Mutating a minibinder against a MarR family regulator

Our target was a DNA-binding MarR family transcriptional regulator from Actinomycetes.

Here is its sequence: MGNDELTERERAAWQISIRMLEALRSRLEQQLQADSGLSLADYSVLSVLSEAPGGRLRLYELCREVRWEKSRLHHQLTRMAKRDLVDRERRGSRGIEAAITAHGFAVIREAAPGHAGAVRQLFVNPVSPADLEQFAETANSILRNLDTGQ

And here is the 74-residue minibinder we started from: SKRREKRIKFLRELLKWLHEQMKLNAKDLKELEKKAEQGDKGVKKDREFLREKLRKNAKIFKRTKKELEKALAQ

Predicted structure:
Amino acid sequence: MGNDELTERERAAWQISIRMLEALRSRLEQQLQADSGLSLADYSVLSVLSEAPGGRLRLYELCREVRWEKSRLHHQLTRMAKRDLVDRERRGSRGIEAAITAHGFAVIREAAPGHAGAVRQLFVNPVSPADLEQFAETANSILRNLDTGQ
Amino acid sequence: SKRREKRIKFLRELLKWLHEQMKLNAKDLKELEKKAEQGDKGVKKDREFLREKLRKNAKIFKRTKKELEKALAQ
């Protein structure tokens, strides 16, 4: 049983994880669109920037936080800038940063309670607190492994 | 009501955030003005951008403060 072959239990765990994540993403996208007119991609960028010191991050920092390729982030920021949700700013020697606008901040603060409610209903409520904590530890172990390969 | 309290909290958060942004942008603008005095011609667009951002945020701040005053009077 080498690294090239999954056991049936390993395959089942992998498959259900993928199905769960896709189903969650679909439902949360629908919630954000209906309640706020935002995509999950919009929300991810706004959420990270709204919590950043001064409401801004260098582009590579933002890429790392949202875990996207630079080209995907660039296109997303362009779409969001057209909607006055973000700006791209030069900060002297720091280079170009993405910054949340006053409108973007208002939008994310207004959207956040409903989105948190949806996450609670879809992801948190179906499991015990202990199972949720174990899930987070498992996910963190996988993420640490993925991050060492970068 | 709960809606009114949510509105007041939102407006207070926005005002606090705007105040902080204007402070940071004013500090950044002073740094860019210093570089321009030292002959750095590459900062002109950044200075103009920050000046406009400060004007826009000040306008939003004034409007938001008026909205907060209205919400508190209800």
């Amino acid at each position: 049983m080498g690294n090239d072959e999954l056991t049936e239990r390993e395959r089942a765990a992998w498959q259900i994880s993928i199905r769960m994540l896709e189903a969650l993403r679909s439902r949360l996208e629908q919630q954000l669109q209906a309640d706020s007119g935002l995509s999950l991609a919009d929300y991810s960028v706004l959420s990270v920037l709204s919590e950043a010191p001064g409401g801004r991050l260098r582009l590579y920092e933002l890429c790392r936080e949202v875990r996207w390729e630079k080209s995907r982030l660039h296109h997303q920021l362009t779409r969001m800038a057209k909607r006055d949700l973000v700006d791209r700013e030069r900060r002297g020697s720091r280079g170009i940063e993405a910054a949340i606008t006053a409108h973007g901040f208002a939008v994310i603060r207004e959207a956040a309670p409903g989105h948190a409610g949806a996450v609670r209903q879809l992801f948190v409520n179906p499991v015990s607190p202990a199972d949720l904590e174990q899930f987070a530890e498992t996910a963190n172990s996988i993420l640490r492994n993925l991050d060492t390969g970068q | 009501s709960k809606r009114r309290e949510k509105r007041i909290k939102f407006l207070r958060e926005l005002l606090k955030w705007l105040h902080e942004q204007m402070k940071l942008n004013a500090k950044d603008l002073k740094e860019l003005e210093k570089k321009a005095e030292q002959g750095d011609k590459g900062v002109k667009k950044d200075r103009e951008f920050l000046r406009e951002k400060l004007r826009k945020n000040a306008k939003i701040f004034k409007r938001t403060k008026k909205e907060l005053e209205k919400a508190l009077a209800q």

Every structure here was computed, and every binding outcome is a prediction drawn from those models, not a measurement.

The first design carried Q21R+N25D, both on the binder's first helix. In the starting sequence, our reference until something beat it, Q21 rested against the target's G54, and N25 was hydrogen-bonded to the target's R56. When we introduced the pair, what we saw was roughly steady predicted binding, so the reference stayed. D25 formed a salt bridge with target R91. R21 bonded to the target's G54 backbone and paired with its E89, but also came close to its R56 and R91. Repulsion between these arginines may have offset the new attractions.

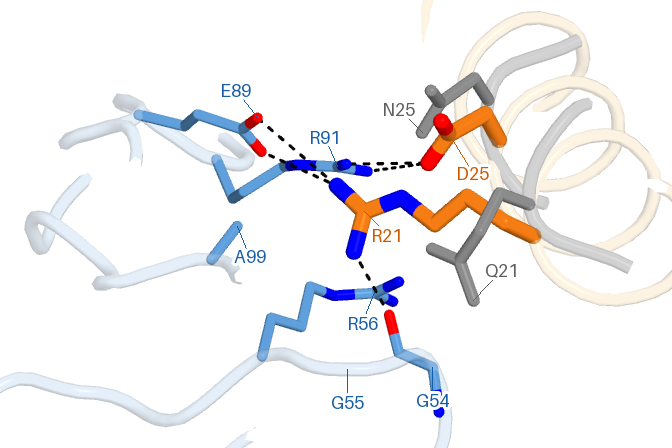
Q21R+N25D is shown with old side chains in gray, new ones in orange, and target residues, including G54, R56, E89 and R91, in blue. The close-ups each come from a single predicted structure, whose polar contacts are dashed; the discussion ignores those that don't recur across predictions.

Next, Q21L replaced that same glutamine beside target G54 with a hydrophobic side chain. With this variant, binding was expected to decrease relative to the reference. The model could not place the leucine reliably, so we can only infer that this spot prefers a polar group.

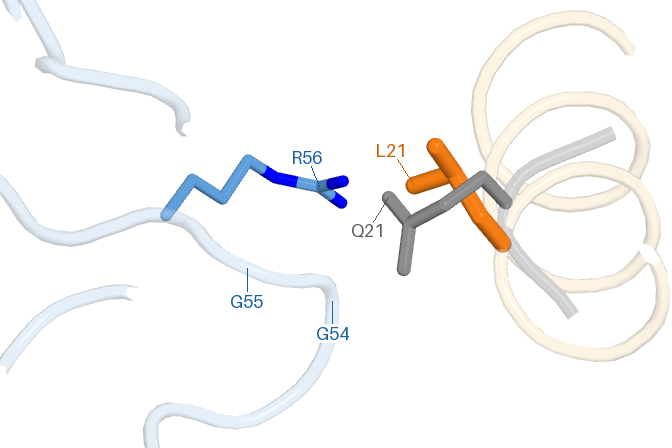
Q21L is shown with target G54, G55 and R56.

Over on the second helix, K56H changed a lysine that formed a salt bridge with target D84. The thing to know about K56H is that it weakened the predicted interaction. No dependable structure emerged, but histidine is shorter and mostly uncharged, and probably made a poorer partner for the aspartate.

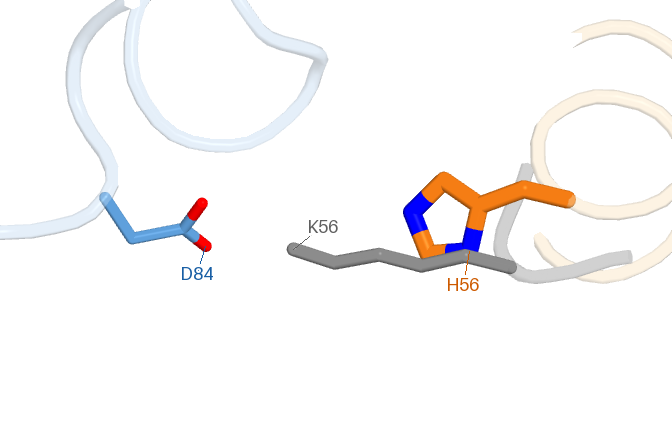
K56H is shown with target D84.

Then came D28Q+D46Q. On the first helix, D28 had salt bridges to target R56 and R91, while on the second, D46 only grazed target R90. These mutations yielded a looser binder in the prediction, with an uncertain pose. Removing negative charge beside so many arginines is a plausible cause, though we cannot divide the loss between the two.

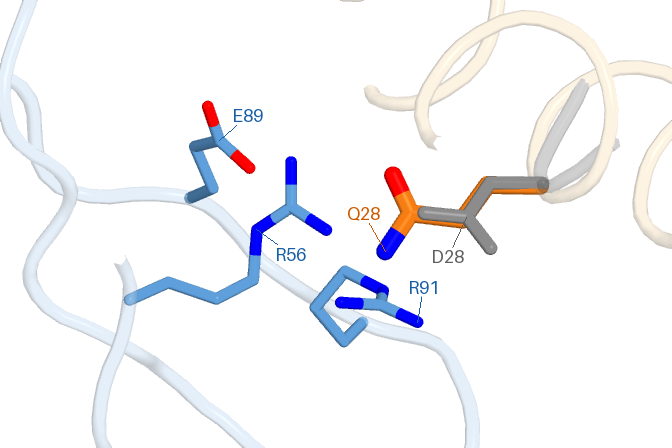
D28Q is shown with target R56, E89 and R91, with the variant laid onto the earlier design's pose.

F10V+L14Y took us to the early turns of the first helix, where F10 lay against target A106 and R109, and L14 brushed target A102 and F105. When we introduced these, what we saw was looser predicted binding. Neither new residue could be placed with confidence. Valine may have covered too little surface, tyrosine may have been too bulky, or both.

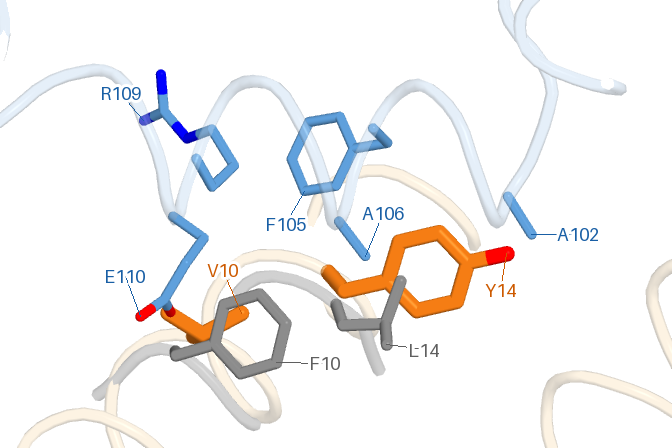
F10V+L14Y is shown with target A102, F105, A106, R109 and E110.

L14F changed only the leucine, with its light touch on target A102 and F105. Here binding was expected to fall below that of the reference. The geometry was unresolved, but an aromatic ring at this position was evidently unfavorable even with the binder's F10 intact.

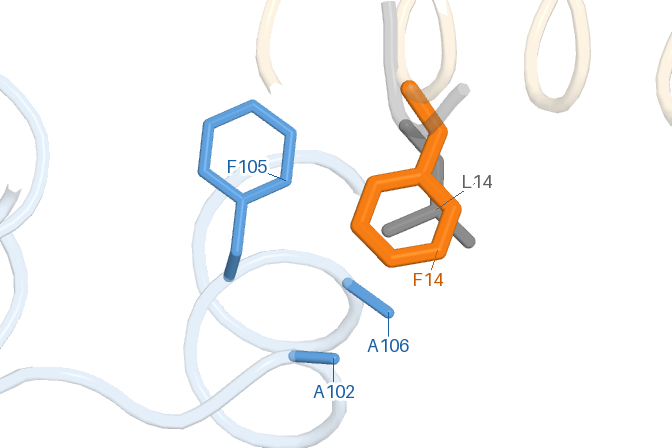
L14F is shown with target A102, F105 and A106.

L14W put the largest ring system in the same place, next to target A102 and F105. This mutation weakened the modelled interaction, again without a trustworthy pose. Every design with an aromatic residue here had lost ground, which suggests that the space suited leucine better than a large, rigid ring.

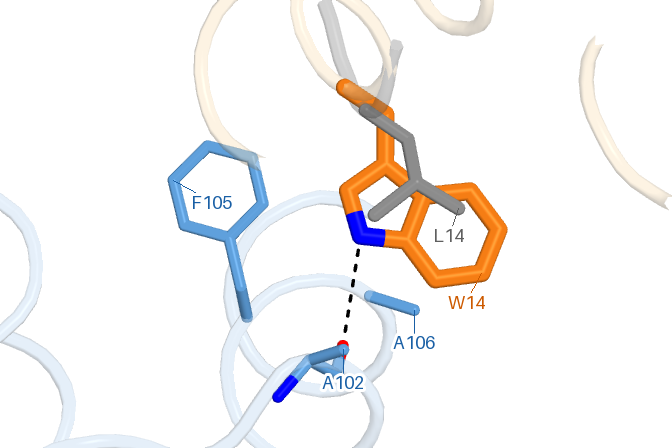
L14W is shown with target A102, F105 and A106.

Now take N25D alone, which turned the asparagine bonded to target R56 into an acid of nearly the same shape. Applied to this binder, it yielded far tighter predicted binding, and the design became the reference. D25 formed salt bridges with both R56 and R91 of the target, which apparently outweighed a new close approach between binder K53 and target R91. Think back to the first design: Q21R seems to have cancelled this benefit.

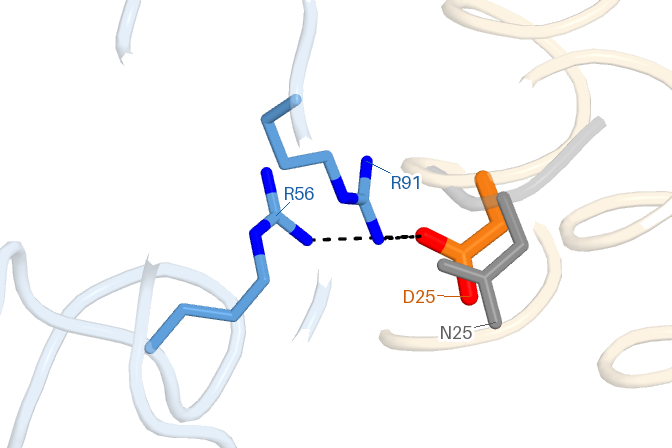
N25D is shown with target R56 and R91.

With D25 carried forward, we came to L50W+K56N on the second helix. L50 had only skimmed target R91, and K56 had paired with target D84. When we introduced both, what we saw was far looser predicted binding. There was no reliable pose to inspect. Asparagine cannot keep that salt bridge, which echoes K56H, but the bulky tryptophan could also have contributed.

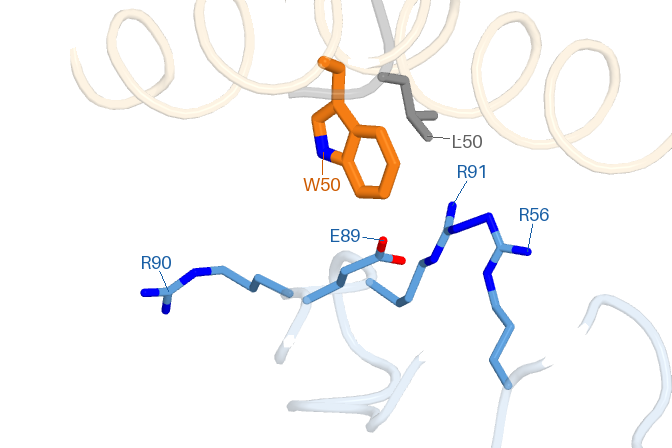
L50W is shown with target R56, E89, R90 and R91.

D46E+E48K also sat on the second helix. D46 made marginal contact with target R90 and G92, and E48 had no lasting contact with the target. With this variant, binding was expected to increase, and both mutations entered the reference. E46 lay against target R91 and hydrogen-bonded to the backbone of target G92, while K48 found no steady partner. Glutamate's longer reach is a tempting explanation, but no design separated it from the charge reversal at position 48.

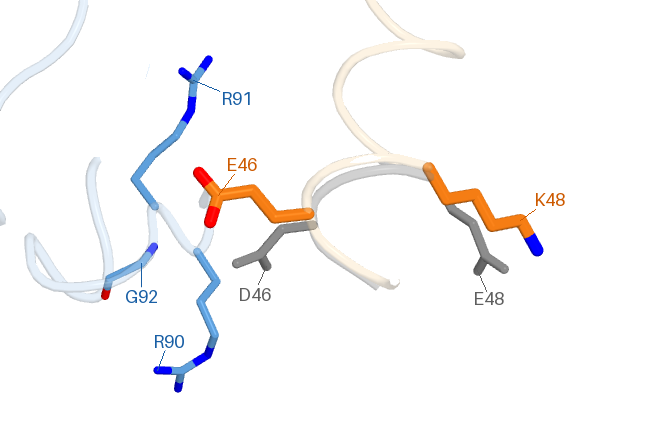
D46E+E48K is shown with target R90, R91 and G92.

E46P then replaced that glutamate, which touched target R91 and G92, with proline. The thing to know about E46P is that it greatly weakened the predicted interaction. Proline leaned on target R90 instead, and binder Q21 lost its packing against target G54. The missing hydrogen bond probably mattered, as may proline's tendency to disrupt a helix.

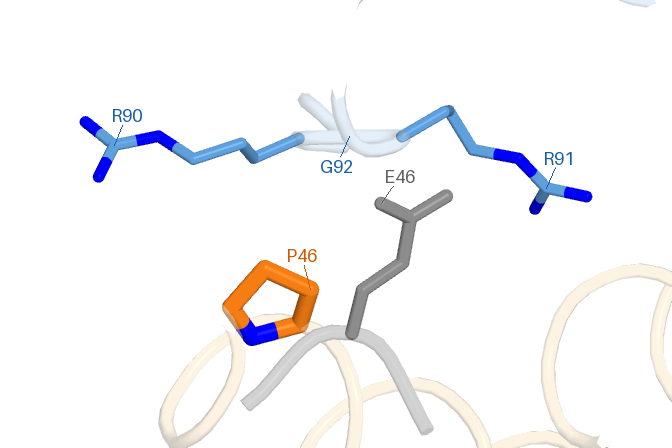
E46P is shown with target R90, R91 and G92.

Further along that helix, K53R changed a lysine that paired with target E89 while sitting near the like charges of target R56 and R91. It yielded a tighter binder in the prediction and became the new reference. R53 remained near those arginines but paired with target D87 instead. On the first helix, Q21 traded packing for hydrogen bonds to the target's G54 backbone and R56, and L24 settled against that same arginine. Meanwhile, binder D25 lost its salt bridge to target R91, and binder D28 lost its bridge to target R56. The gain may therefore reflect a wider rearrangement as much as arginine's broader charged tip.

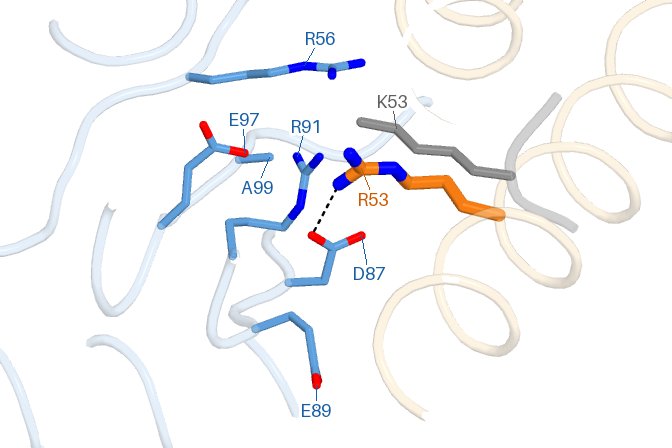
K53R is shown with target residues including R56, D87, E89, R91 and E97.

E46Q kept the side chain's length and removed its charge. By now, E46 had a salt bridge to target R91, alongside its packing there and its bond to target G92. When we introduced the glutamine, what we saw was looser predicted binding. The binder shifted, Q46 rested on target E89, and binder Q21 exchanged its hydrogen bonds for one to the backbone of target G55. The negative charge likely helped hold the second helix in position.

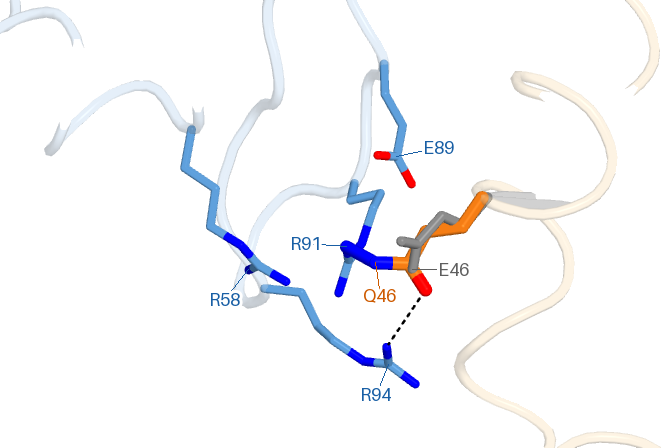
E46Q is shown with target R58, E89, R91 and R94, with the old binder laid onto the new pose.

Back on the first helix, D25Y put a large aromatic residue where aspartate had paired with target R56. Binding was expected to drop far below that of the reference. Tyrosine hardly engaged target R56 and A99, and the binder's Q21 and L24 both lost hold of R56. Either added bulk or lost charge could have been responsible.

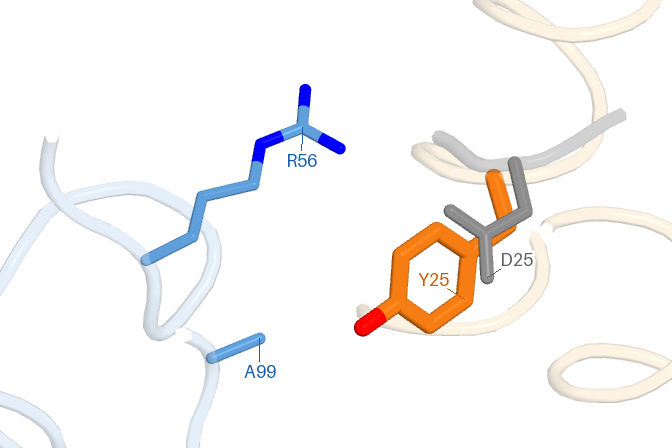
D25Y is shown with target R56 and A99.

D25Q replaced the same partner of target R56 with a neutral, polar side chain, slimmer than tyrosine. This mutation greatly weakened the modelled interaction. Q25 made no lasting contact, and the binder's Q21 and L24 again let go of target R56. With asparagine, tyrosine and glutamine all well behind aspartate, missing charge was the likeliest common cause.

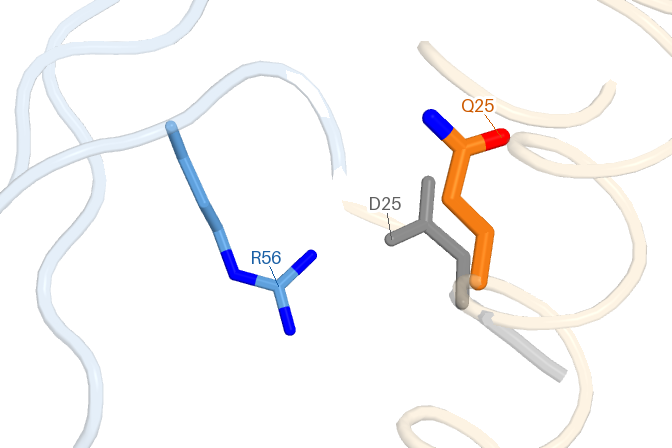
D25Q is shown with target R56.

W17F shrank an aromatic residue in the middle of the first helix, where tryptophan lay across target I100, T101, A102 and F105. Applied to this binder, it yielded tighter predicted binding and was kept. Phenylalanine touched the same residues. Nearby, binder E13 now packed against target F105, and binder E20 reached target P53 and the G54 backbone, although binder Q21 lost its bond to target R56. The smaller ring may have let the helix settle closer.

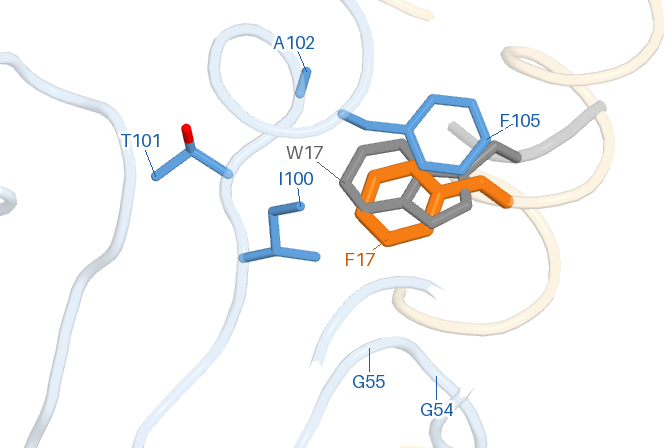
W17F is shown with target residues including I100, T101, A102 and F105.

That gave us the best design overall, W17F+N25D+D46E+E48K+K53R, with a confidently modelled interface and far better predicted binding than the start.

Here is its sequence: SKRREKRIKFLRELLKFLHEQMKLDAKDLKELEKKAEQGDKGVKKERKFLRERLRKNAKIFKRTKKELEKALAQ

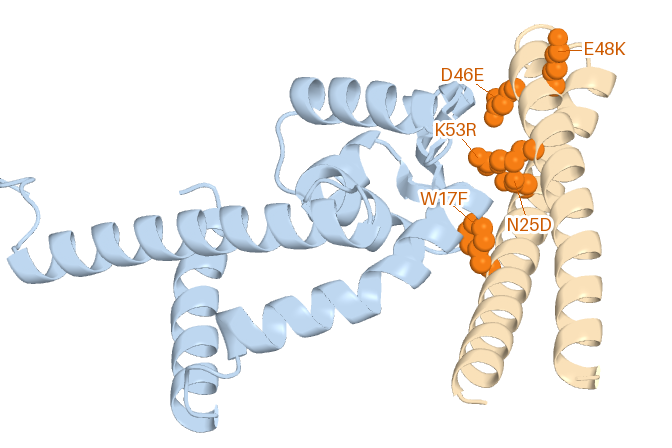
The whole final complex is shown with the target in pale blue, the binder in pale orange, and side chains that differ from the start as orange spheres.

So what does this target want from a binder? Above all, the predictions favored acids facing its R56 and R91. The clearest case was aspartate at binder position 25, followed by glutamate at 46, which also reached the target's G92 backbone. Binder D28 belonged to the same network, though it was never changed alone. Opposite the target's acids, the predictions favored bases: arginine at binder position 53, facing D87 and E97, and lysine at 56, facing D84.

Along the target's stretch from I100 to R109, they favored hydrophobic side chains of fitting size, with phenylalanine at binder position 17 and leucine at 14, alongside the retained F10. Glutamine suited binder position 21, where it bonded to the target's backbone. The things to avoid, on these predictions, were aromatic rings at 14, leucine or arginine at 21, neutral residues at 25 or 46, including proline at 46, and giving up the positive charge at 56.